The target is a formyltransferase family protein from Vibrio.

Target sequence: MNCNKVIILSGYDYSESFKHLSDFEYSVIIPKNEPLLDEGARERLSSVLGEKLMELNYQDVEQHILAERPDILITFGWRRIVSSNIINSAKYAINVHPAILPEYKGYHPVPHVLINNESHHGVTAHIITDALDAGDIVHIEKFEISKFSTLNEIQTQVNDIMPQFLVKLFDKVFKGDFTLLPNEDSKTKIVAGKRTPEDSEIPLDMPIGQAYDYIRACDEVRFPAFIMIEGKKVILRIEPTLNV

Starting minibinder sequence: MTENEKMLLAMMRELKEDGLLDEEASEKYDEAMRLLRNGEMSDEQYKSFYKMFYEYFKYFFGDFAYDIDDVDLDL

Every structure and binding outcome here comes from computation rather than experiment.

Q: Does D18->N, in the binder's first helix, help or hurt?

A: It hurts predicted binding. Binder D18 forms a salt bridge with target K194. Asparagine is about the same size and still hydrogen bonds to that lysine, but it is neutral, so the lost charge pairing is the likely cost. The starting design remains the baseline.

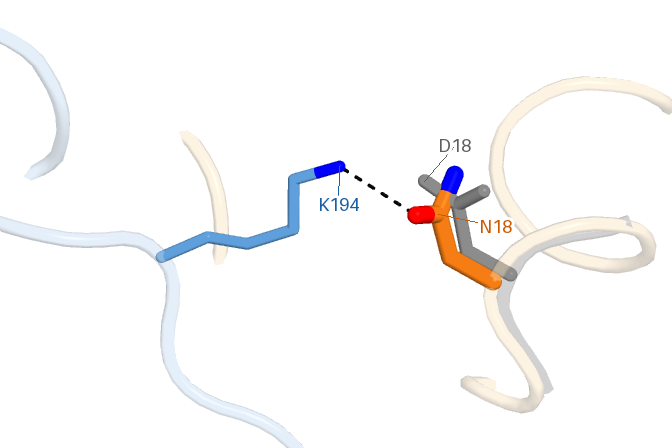
D18->N beside target K194, with the old side chain in gray, the new one in orange and the target in blue. Dashes in these pictures mark polar contacts in a single prediction; the text goes by what most predictions agree on, which may be fewer bonds.

Q: Does F64->Q, in the loop after the binder's third helix, hurt binding?

A: No, predicted binding is essentially unchanged. Binder F64 rests against target Y107. Glutamine keeps that contact and adds a hydrogen bond to the backbone of target G106, which may make up for the missing ring. The baseline keeps F64.

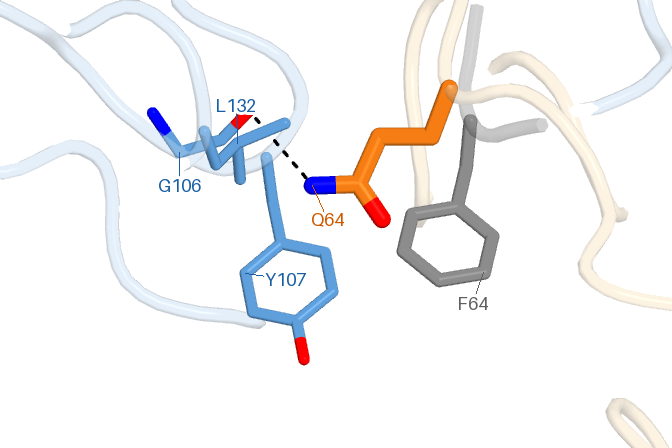
F64->Q with target G106, Y107 and L132.

Q: What's the verdict on D63->G, in the same binder loop?

A: Unfavourable, with far weaker predicted binding. Binder D63 touches target Y12 and hydrogen bonds to it, whereas the glycine variant cannot be placed reliably on the target. Glycine removes the polar side chain and frees the backbone, and either change could unsettle the loop. D63 stays.

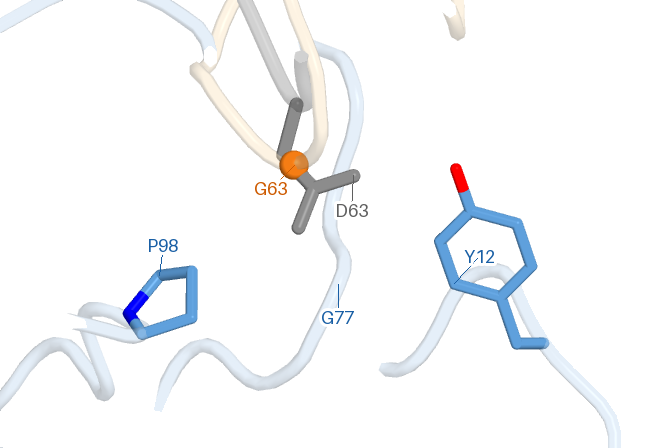
D63->G with target Y12, G77 and P98.

Q: Does D22->Y, in the loop after the binder's first helix, help or hurt?

A: It hurts badly in the prediction. Binder D22 lies against target F223, which the tyrosine only grazes. The binder shifts: its M7 leaves target R79, its Y56 leaves target R222, and its K58 loses a backbone hydrogen bond to target H108. The bulky ring may not fit the original arrangement, and it is dropped.

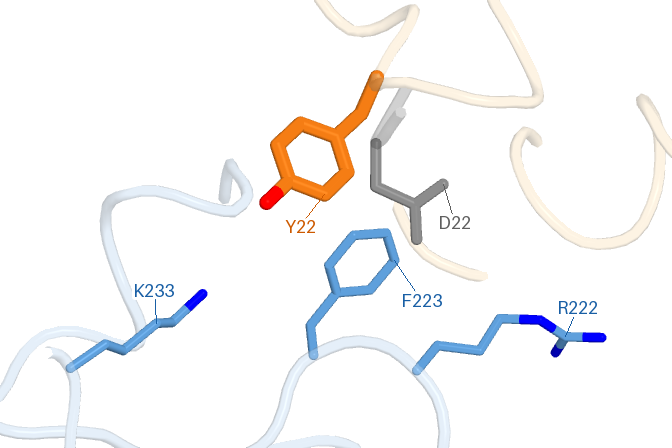
D22->Y with target R222, F223 and K233.

Q: Does K51->L, in the binder's third helix, hurt binding?

A: Yes, modelled binding weakens. Binder K51 sits against target P35, and leucine reaches both P35 and L36, a seemingly good hydrophobic match. Elsewhere, binder D22 loses touch with target F223, but the contacts do not clearly explain the result. The baseline keeps K51.

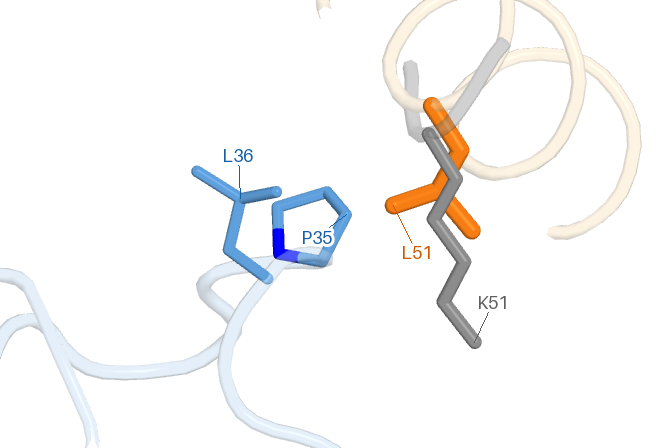
K51->L with target P35 and L36.

Q: What's the verdict on K58->Y, further along that helix?

A: Favourable: predicted binding improves. Binder K58 makes a backbone hydrogen bond to target H108. Tyrosine preserves it and also packs against the histidine. An aromatic ring offers a broad, flat surface, and the added packing probably outweighs a contact lost between binder M7 and target R79. K58->Y joins the baseline.

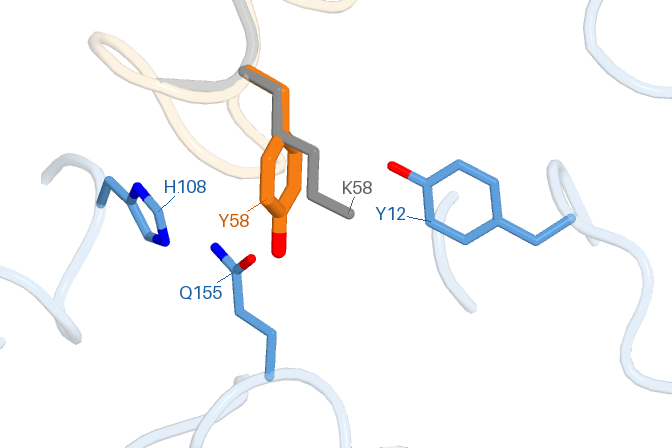
K58->Y with target Y12, H108 and Q155.

Q: Does Y59->E, at the next binder position, help or hurt?

A: It hurts computed binding. Binder Y59 nestles among target L151, C218, D219 and F223, and hydrogen bonds to the backbone of D219. Glutamate keeps the position's backbone hydrogen bond to target H108 but packs only against D219, bringing like charges together. Lost packing and repulsion probably both contribute. Y59 stays.

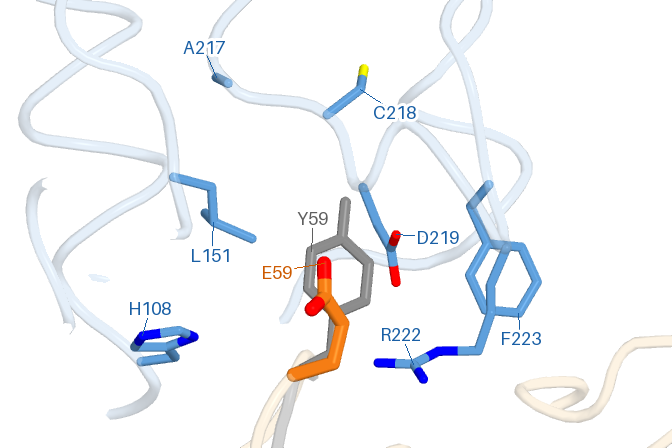
Y59->E with target H108, L151, C218, D219 and F223.

Q: Does combining E14->K, K47->L, Y59->D and A65->D hurt binding?

A: Yes, predicted binding falls sharply. In the baseline, binder E14 in the first helix just brushes target K194, K47 in the third helix meets target P35, Y59 occupies its site by target D219, and loop residue A65 lies along target R79, R80 and I81. The variant has no dependable placement, so its contacts are unknown. An acid at position 59 echoes the previous trial, but no single mutation can be blamed. None is kept.

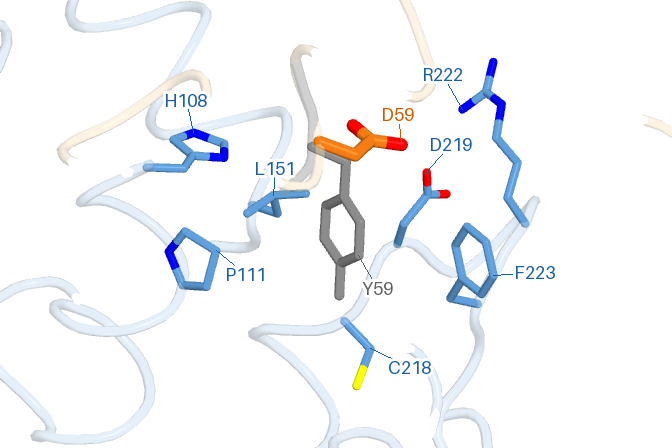
Y59->D laid onto the earlier design's pose, with target H108, L151, D219 and F223.

Q: What's the verdict on Y66->E, in the binder's C-terminal loop?

A: Unfavourable, with much weaker binding expected. The backbone of binder Y66 hydrogen bonds to the backbones of target R79 and I81. Glutamate holds on to R79 alone, while binder D22, E55 and Y59 lose contact with target F223, R222 and C218, respectively. A side chain can evidently matter even where the backbone makes the contact, perhaps by shaping the loop. The baseline is unchanged.

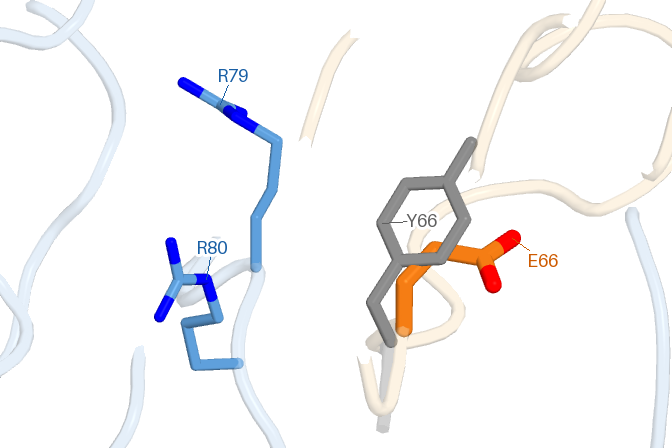
Y66->E with target R79 and R80.

Q: Do Y46->P, K47->R, Y56->T and Y59->T, all in the binder's third helix, help or hurt?

A: Together they hurt predicted binding greatly. Beforehand, binder Y46 and K47 touch target P35, Y56 leans on target R222 and F223, and Y59 fills the site beside target L151. Afterwards, no trustworthy bound arrangement emerges. Proline can disrupt a helix and threonine lacks tyrosine's reach, though this trial cannot separate those effects. The set is discarded.

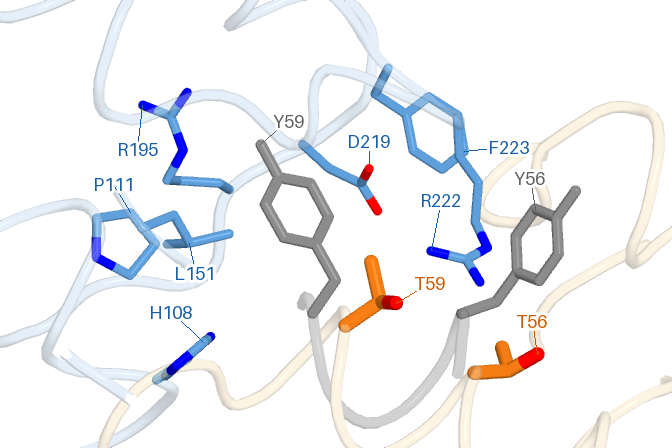
Y59->T and Y56->T laid onto the earlier design's pose, with target L151, D219, R222 and F223.

Q: Does combining K47->D, D63->S, F64->L and D67->M hurt binding?

A: Yes, modelled binding is far weaker, and the binder shifts on the target. Its position 47 gives up target P35 and finds no stable partner. In its loop, S63 touches target H108 in place of the hydrogen bond to Y12, and position 64 moves from target Y107 and L132 to Y12 and R79. Binder M67 spreads over target R79, R80 and I81, where D67 meets only I81. Binder Y46 and Y50 also lose target P35 and L36, respectively. New contacts need not mean a better fit, and none of these mutations is kept.

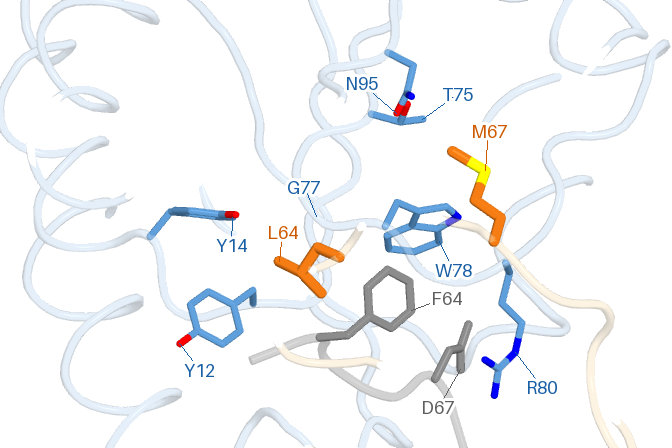
F64->L and D67->M, with the old binder laid onto the new pose, near target Y12, W78 and R80.

Q: What's the verdict on Y59->F, which removes only a hydroxyl group?

A: Unfavourable, with weaker predicted binding. Phenylalanine still meets target L151, C218 and D219, but loses target F223 and the hydrogen bond to the D219 backbone. Next door, binder Y58 loses its hold on target H108. A new salt bridge between binder E14 and target K194 apparently does not compensate. The hydroxyl may help seat the ring and its neighbour, and Y59 stays.

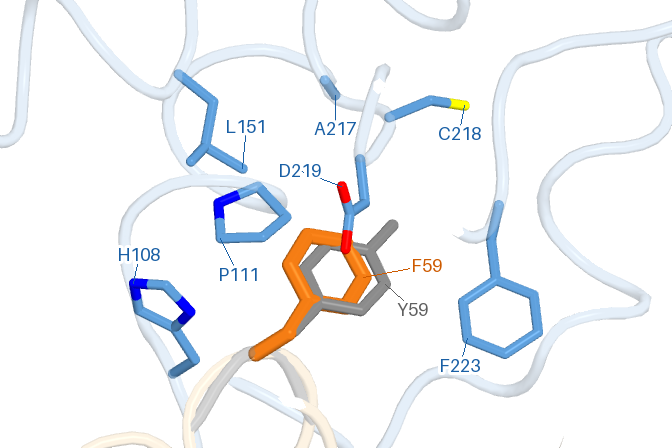
Y59->F with target H108, L151, C218, D219 and F223.

Q: Do E3->D and E5->D in the binder's first helix, together with F64->Q and Y66->I in its C-terminal loop, help or hurt?

A: They help predicted binding. Binder E3 hardly reaches target Q59 in the baseline, whereas the shorter D3 sits against target Y58 and Q59 and hydrogen bonds to their backbones. Position 5 has no lasting target contact either way. Binder Q64 keeps target Y107 and trades L132 for a hydrogen bond to the G106 backbone, while binder I66 preserves the backbone pairing with target R79 and I81.

Unchanged residues adjust too. Binder N4 gains target P35 and a hydrogen bond to the K32 backbone, and binder M7 regains target R79. Meanwhile binder K47, Y59 and D63 part from target P35, C218 and Y12, respectively. F64->Q alone is neutral on the starting design and the others are untested singly, so the credit belongs to the set. All four enter the baseline.

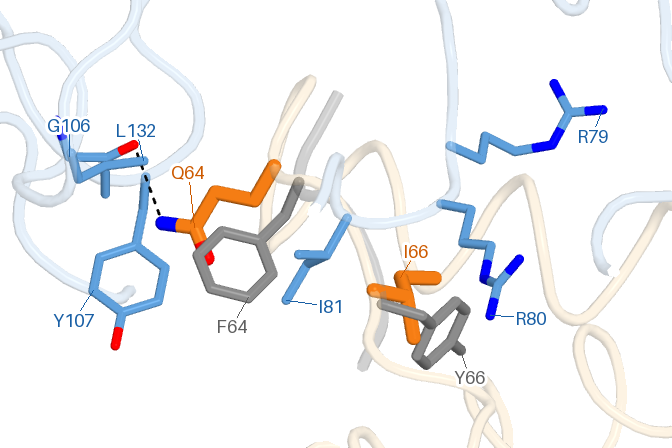
F64->Q and Y66->I with target R79, R80, I81, G106, Y107 and L132.

Q: Does Y59->E hurt binding on this new baseline?

A: Yes, and this time the predicted loss is large. Binder Y59 here contacts target L151, D219 and F223, with its backbone bonded to H108. The glutamate variant settles into no reliable position. Lost aromatic packing and repulsion from target D219 are again plausible, though the contacts do not explain the greater penalty. Y59 is retained.

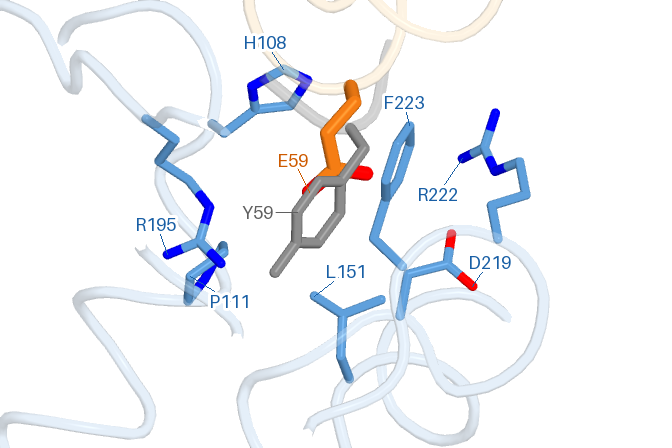
Y59->E with target H108, L151, D219 and F223.

Q: What's the verdict on M7->W, Y46->M, F60->G and D63->F together?

A: Unfavourable, with far weaker computed binding. In the baseline, binder M7 touches target Y58, R79 and R80, and binder Y46 touches target P35. Binder F60, in the third helix, covers target R195, T196, P197 and F223, while binder D63 now hydrogen bonds to target H97 and touches P98. The variant's placement is too uncertain to read. Stripping away the F60 ring could be costly, as could extra bulk at 7 or 63, but the causes are entangled. The baseline stands.

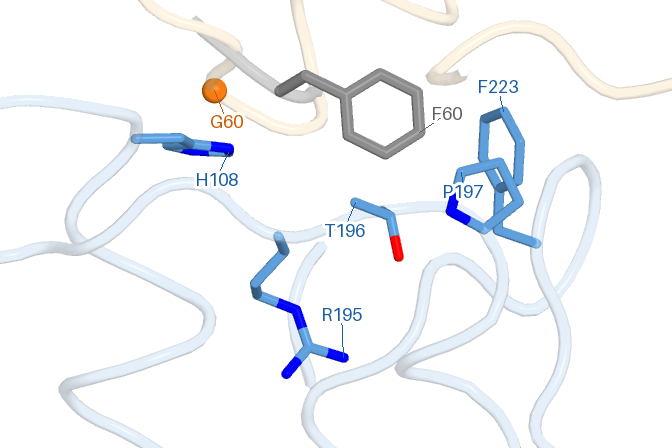
F60->G laid onto the earlier design's pose, with target R195, T196, P197 and F223.

Q: Does N4->I, in the binder's first helix, help or hurt?

A: It hurts predicted binding severely. Binder N4 hydrogen bonds to the backbones of target K32 and N33 and rests on P35. With isoleucine, no convincing complex is predicted. A hydrocarbon side chain cannot replace the amide's hydrogen bonds, which probably anchor this end of the helix. N4 stays.

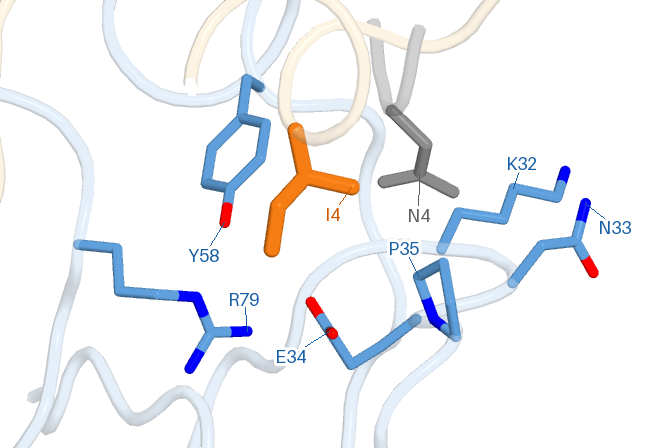
N4->I laid onto the earlier design's pose, with target K32, N33 and P35.

The best design overall carries E3->D, E5->D, K58->Y, F64->Q and Y66->I. It is predicted to bind far better than the start, and its interface is modelled with confidence.

Final sequence: MTDNDKMLLAMMRELKEDGLLDEEASEKYDEAMRLLRNGEMSDEQYKSFYKMFYEYFYYFFGDQAIDIDDVDLDL

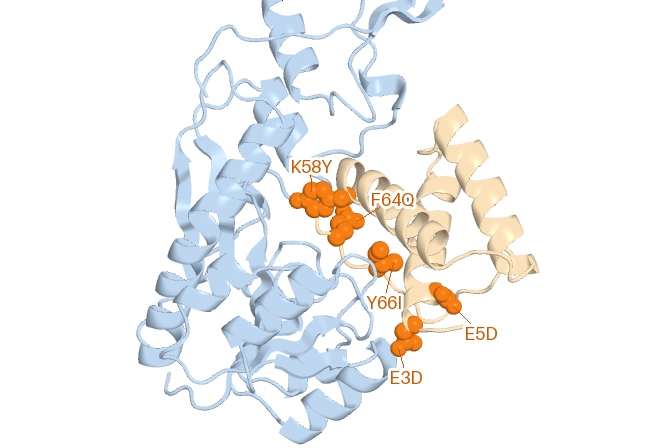
The whole final complex, with the target in pale blue, the binder in pale orange and the side chains that differ from the start as orange spheres.

Against this target, the predictions favour an aromatic face on the binder's third helix. Tyrosine at 58 suits target H108, and tyrosine at 59, among target L151, D219 and F223, outperforms both glutamate and phenylalanine. Binder Y56 and F60 cover the area around target F223, while binder Y46, Y50 and Y54 line the patch formed by target P35, L36 and Y12, although none of these is tested alone.

Around that face, the predictions favour compact polar side chains: binder D3 and N4 for hydrogen bonds to the target backbone, D18 for its charge opposite target K194, and D63 near target H97. Binder position 64 accepts phenylalanine or glutamine against target Y107. Position 66 keeps its backbone pairing with target R79 and I81 when it carries a largely hydrophobic tyrosine or isoleucine. The changes to avoid, as modelled, are acids at 59 or 66, loss of the charge at 18, glycine at 63, tyrosine at 22, and branched hydrophobic replacements for N4 or K51.